# Side-chain changes in a minibinder against a ParB/Sulfiredoxin domain-containing protein

Target, a ParB/Sulfiredoxin domain-containing protein: MEEEDNSLLDLRPVLIHIDCLKEHEECDPDYLEELLEKIVKDGELKRPIIVDSRTMIILDGHHRFLCIKKLGKRYIPAYLIDYSRPEIEVCSWNNTETITKEMVIEAALTGKKFPPKSTKHMVKIGGELYHITYIEKEHPYPLHAIP

Starting binder, 94 residues: NYKEELEKAKEEIEDVEDEIVKLAQQLQAALNNLESQKEEAKNDPFSSFGPEIEKKFQSKKEEALKEGKKKAKELLKKLFEKIEEYIKLVKKNQ

Computed backbone of the complex, before any changes:
Amino acid sequence: MEEEDNSLLDLRPVLIHIDCLKEHEECDPDYLEELLEKIVKDGELKRPIIVDSRTMIILDGHHRFLCIKKLGKRYIPAYLIDYSRPEIEVCSWNNTETITKEMVIEAALTGKKFPPKSTKHMVKIGGELYHITYIEKEHPYPLHAIP
Amino acid sequence: NYKEELEKAKEEIEDVEDEIVKLAQQLQAALNNLESQKEEAKNDPFSSFGPEIEKKFQSKKEEALKEGKKKAKELLKKLFEKIEEYIKLVKKNQ
């Protein structure tokens, strides 16, 4: 039995008011419409988004956030994590540019968002590096249970 | 049009409840950020972190809490007023 600190593996979602959240990346409008149709058809949001507990910046799930907002919901299920943790890393999807956590925070606070699919968030667990979706566990919320 | 008035009164209560939740979440995030900034200053090898800087962070936390409490009192008063309006509407129909 492993007793080490794996709090990133044992996240519990909370409902966060959408007006508290900040985006750092622009959306892809075609993907947004496809995702919205799927969520409506499913009748649920299967994966809570990932949000920084300090700044309320969305780290993963911009399209899900916009879908929930378009559905007229006031809240969204989210996993809150501390973005300052060294286990959390960010890089560019194309690997040709350096993207730092400071650049992500600045983009969110100034509103000068990155283009779609620019930032890739990673998490280091047990010495291995995973995309942040590794800790983004399924925890379905029926749409009627989201205020 | 009693049903419409009742539903609007319920919506006004919900709006204030949402503002209270929003305030609580914004305050918690602000306090988390202050704590993170303090930890960054403590761990910076080029920082002159010490008792005076730590007192500065504590003062900032106290000010954020003071402002949050002031806003919470205003929202609670508003919530009470909206609840009273709802109760009056219910009694009017009896």

The target site comprises strand residues L15, I16, H17 and Y75, helical residues D19 and C20, and loop residues S53, R54, M56, R74 and S84. The binder meets it through helix 1.

All structures and outcomes here are computed predictions, not laboratory measurements. Each candidate is compared with the baseline, the best design up to that point.

## N33→L and Y86→L

This variant is predicted to leave the binder far less able to bind the target. In the baseline, binder N33 rests against target R54, while Y86, on binder helix 2, has no stable target contact. The candidate cannot be placed reliably, and the two effects cannot be separated. The baseline stays.

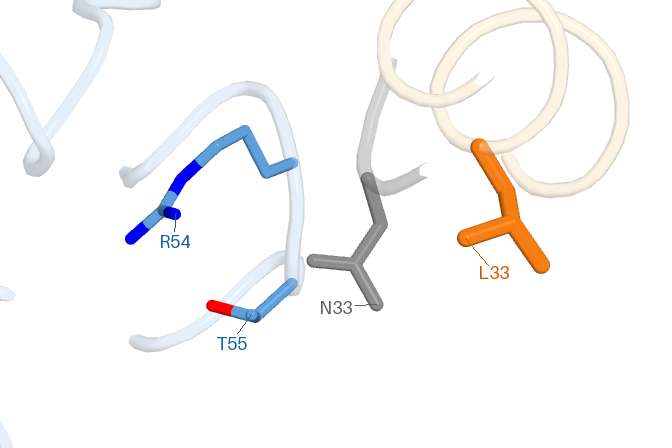
N33→L overlaid on the baseline pose near target R54 and T55, with the old side chain gray, the new one orange and target residues blue. Each close-up shows one of several predicted models, with close polar atoms joined by dashes; the text counts only contacts that most of the models share.

## I20→L and N32→V

With these changes, the modelled association seems to deteriorate sharply, and neither is kept. Binder N32 hydrogen-bonds to the backbone of target S53 and lies against R54, whereas binder I20 makes no lasting contact. Valine cannot form that bond and suits helices poorly, which may explain why no clear binding mode emerges.

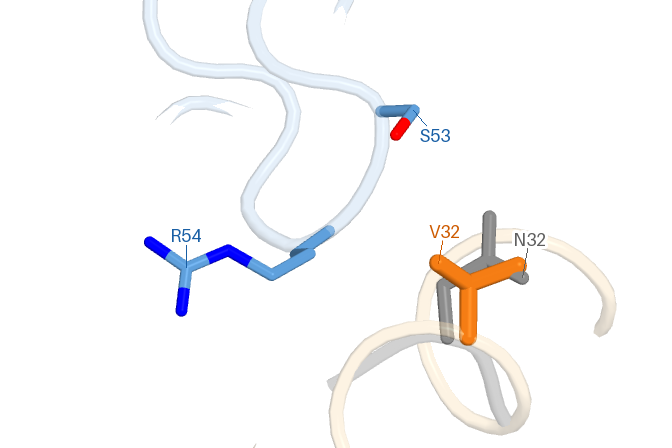
N32→V overlaid on the baseline pose, with target S53 and R54.

## L31→I, N33→L and E74→K

The binder bearing these changes is expected to engage the target far less tightly than the baseline does. Of the three original residues, only N33 touches the target steadily, at R54. The candidate has no dependable placement to reveal which change matters, and it is set aside.

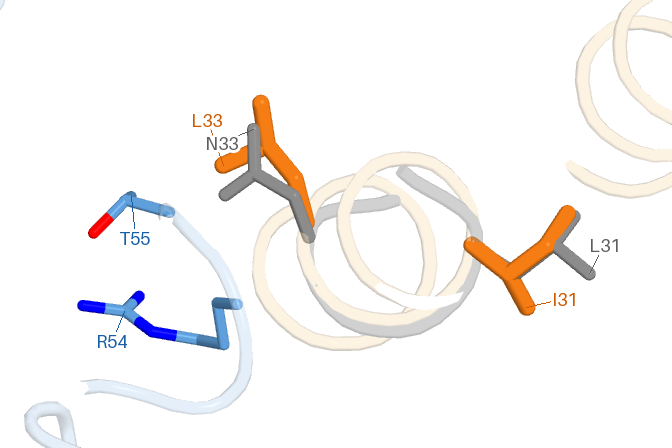
N33→L and L31→I overlaid on the baseline pose, with target R54 and T55.

## A29→K and E40→F

This pair is predicted to leave the binder much less able to bind and is dropped. Binder A29 sits against target M56, and binder E40 only grazes target R54. A long, charged lysine may fit poorly where a methyl group sat, although the complex is uncertain and phenylalanine could also contribute.

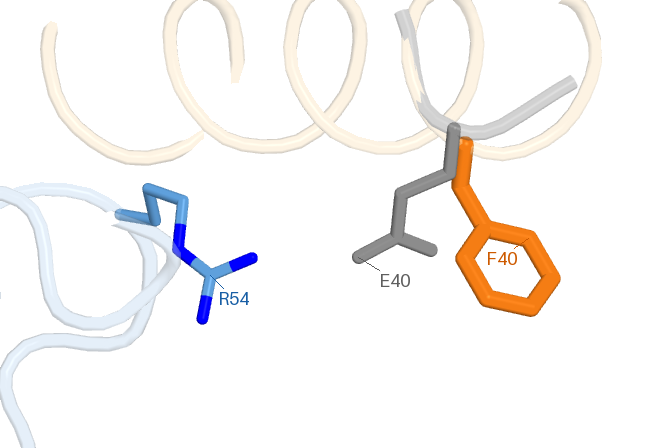
E40→F overlaid on the baseline pose, with target R54.

## E14→K, D18→E and V21→A

With these three changes, the computed association deteriorates greatly, so the baseline stands. Binder D18 forms a salt bridge with target R74, hydrogen-bonds to Y75 and touches H17. Binder V21 also meets target Y75, and binder E14 brushes R74. No reliable complex emerges. Plausibly, the longer glutamate misplaces the carboxylate, alanine covers less of the aromatic ring, or lysine repels the arginine.

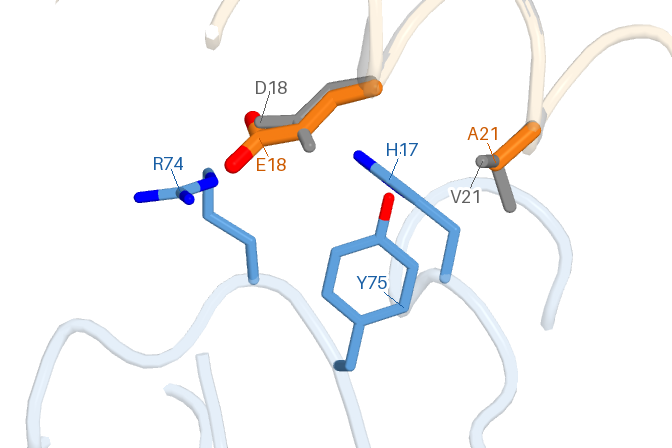
D18→E and V21→A overlaid on the baseline pose, with target H17, R74 and Y75.

## Q26→K and E35→K

The binder bearing both lysines is predicted to engage the target more tightly and becomes the baseline. Binder Q26 scarcely reaches target C20, but K26 settles against it, perhaps through its longer hydrocarbon stem. Position 35 has no persistent contact before or after. Both changes add positive charge, which may suit a target that is acidic overall, but neither can take sole credit.

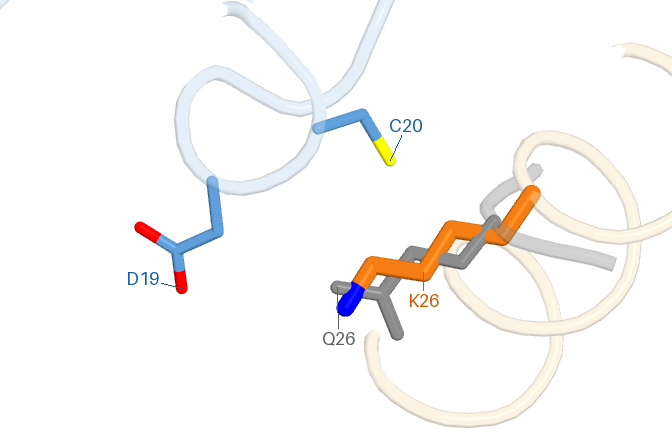
Q26→K, with target D19 and C20.

## Q25→Y and N32→R

This variant is expected to be far less able to bind and is not retained. Binder Q25 hydrogen-bonds to the backbone of target L15 and H17 and lies against I16, while binder N32 bonds to the backbone of target S53. The bulkier replacements probably cannot reproduce the geometry of these amides, and the candidate finds no convincing placement.

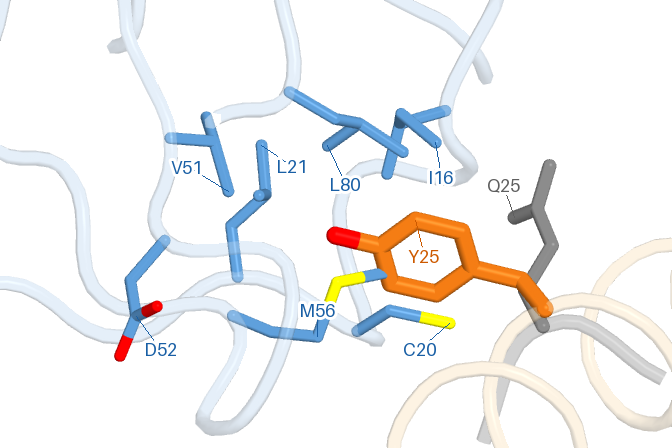
Q25→Y overlaid on the baseline pose, with target residues including I16, C20 and M56.

## D18→S, Q25→R and S36→A

With this set, the modelled association weakens severely, and the baseline is unchanged. The changes put three contact points at risk: binder D18 with target R74 and Y75, binder Q25 with the target strand, and binder S36 with target R54. Serine cannot replace the salt bridge, but without a trustworthy complex that is only one possible cause.

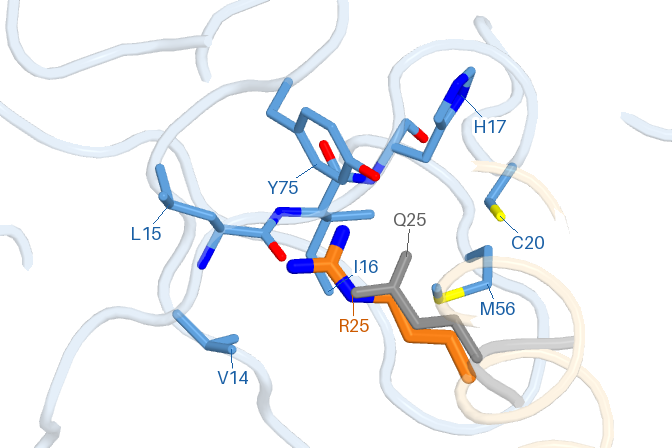
Q25→R overlaid on the baseline pose, with target residues including L15, I16 and H17.

## A29→G

The binder bearing A29→G is predicted to engage the target far less tightly and is discarded. This change alone removes the methyl group that meets target M56 and leaves the binding mode undefined. Alanine probably offers both a compact nonpolar contact and helix stability, neither of which glycine supplies.

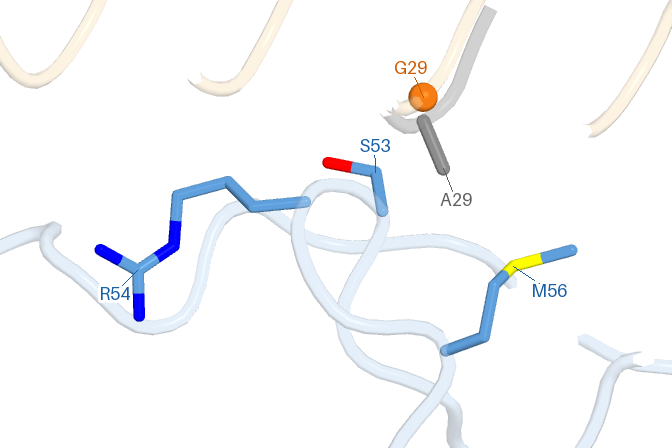
A29→G overlaid on the baseline pose, with target S53, R54 and M56.

## Y86→L

The Y86→L variant is predicted to leave the binder better able to bind, and it is carried forward. Neither tyrosine nor leucine at this helix 2 position holds a target contact, so the interface does not explain the gain. An effect on the binder's own packing is possible.

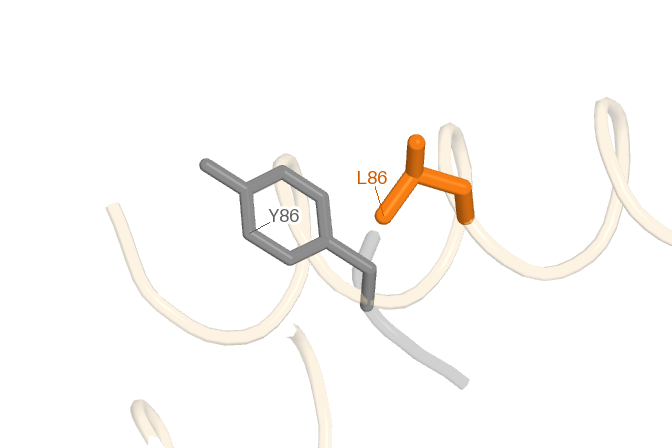
Y86→L with the old binder overlaid on the new pose and no target residue near enough to draw.

## E17→L, N33→L and A72→G

With these changes, the computed association seems to improve, and all three enter the baseline. Binder L33 lies against target R54 as asparagine did, and may suit the arginine's hydrocarbon stem. Binder positions 17 and 72 remain without stable contacts. Elsewhere, binder D18 regains contact with target H17, and binder S36 regains a hydrogen bond to R54.

N33→L also appears in two much poorer candidates, once with Y86→L, which is now present too. Its effect may therefore depend on the surrounding sequence, and the gain belongs to the set.

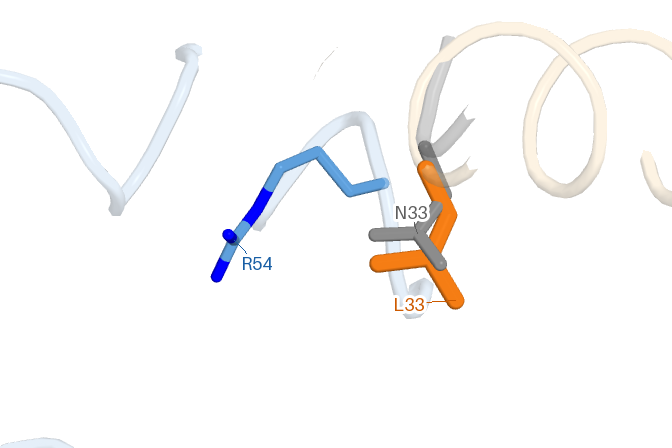
N33→L, with target R54.

## Q25→E, A29→R and L33→I

This candidate is expected to engage the target much less tightly than the baseline does and is not kept. At binder position 25, glutamate lacks the amide hydrogens that glutamine can donate to the target backbone. Arginine at 29 may crowd target M56, and isoleucine at 33 alters the shape offered to target R54. The complex is too uncertain to distinguish these explanations.

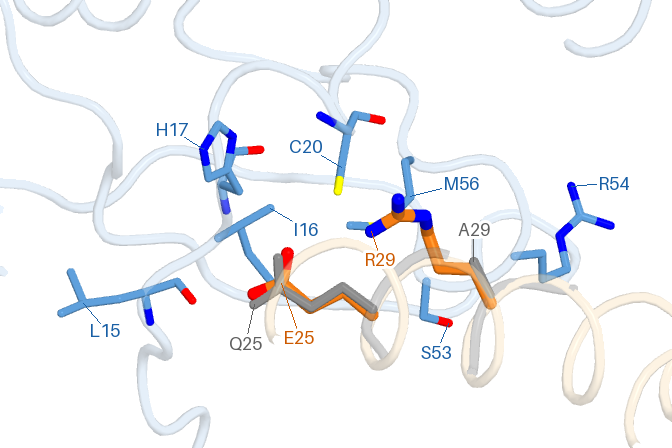
Q25→E and A29→R overlaid on the baseline pose, with target residues including L15, H17, R54 and M56.

## K22→Q and Q25→V

This pair is predicted to leave the binder far less able to bind, so the baseline holds. Binder K22 forms a salt bridge with target D19 and also touches H17 and C20. Glutamine lacks that charge, and a valine side chain at 25 cannot hydrogen-bond to the target strand. Either loss could account for the lack of a reliable placement.

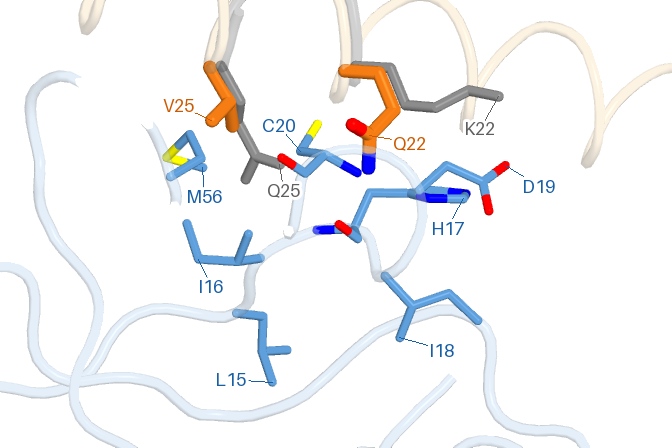
K22→Q and Q25→V overlaid on the baseline pose, with target residues including L15, H17, D19 and C20.

## L31→G

With L31→G, the modelled association deteriorates markedly, and the change is dropped. Neither residue holds a target contact, so contacts offer no explanation. Glycine may loosen the binder's fold or destabilize helix 1 beside N32 and L33.

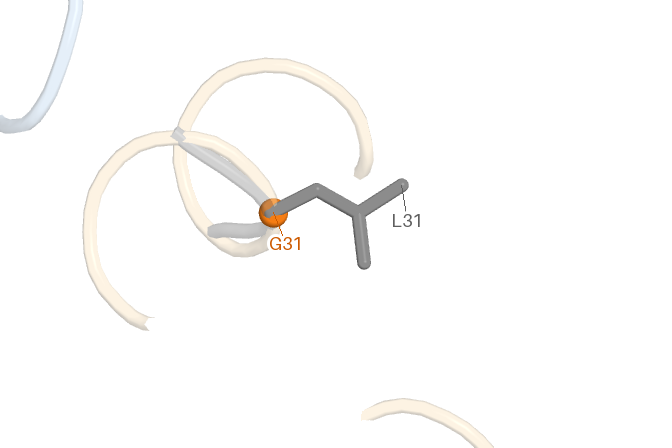
L31→G, with no target residue near enough to draw.

## A29→N

The binder bearing A29→N is predicted to engage the target far less tightly, and the baseline remains. A larger, polar amide replaces the methyl group against target M56, and no clear complex results. Together with the glycine candidate, this suggests a position suited to a small, nonpolar, helix-forming residue.

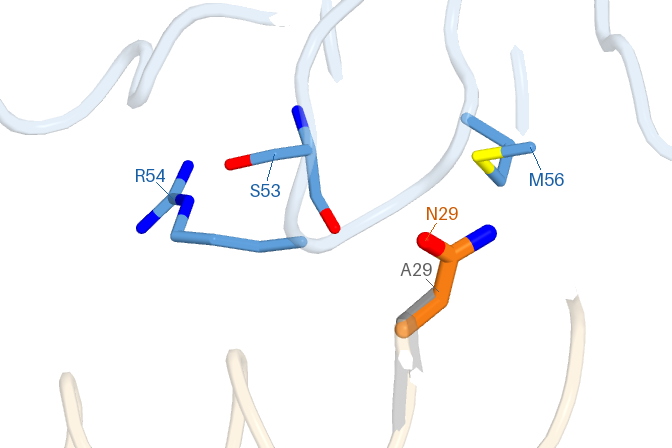
A29→N overlaid on the baseline pose, with target S53, R54 and M56.

## Final design

The best design carries E17→L, Q26→K, N33→L, E35→K, A72→G and Y86→L. It is predicted to bind far better than the starting binder, and its interface is modelled with confidence.

Final sequence: NYKEELEKAKEEIEDVLDEIVKLAQKLQAALNLLKSQKEEAKNDPFSSFGPEIEKKFQSKKEEALKEGKKKGKELLKKLFEKIEELIKLVKKNQ

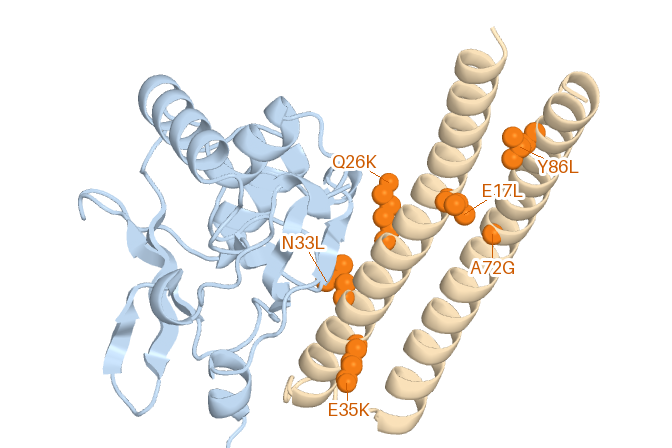
The final complex, with the target pale blue, the binder pale orange and side chains that differ from the start as orange spheres.

## What the predictions favor

The predictions favor an intact helix with well-placed polar groups along one face. Binder D18 and K22 supply charges complementary to target R74 and D19, while the amides of binder Q25 and N32 bond to the target backbone. Every candidate altering these four positions fares much worse, although each carries more than one change.

Nonpolar contacts fill the spaces between: binder V21 on target Y75, A29 on M56, and probably the stem of K26 on C20. Binder L33 and the hydroxyl of S36 both meet target R54. Away from the interface, leucine is preferred to tyrosine at binder position 86 in the one direct comparison.

The clearest changes to avoid are replacing binder A29, whether with glycine or a larger polar residue, and putting glycine in place of binder L31. The combined changes also argue against disturbing the binder's two salt bridges or exchanging its backbone-binding amides for charged, aromatic or branched side chains.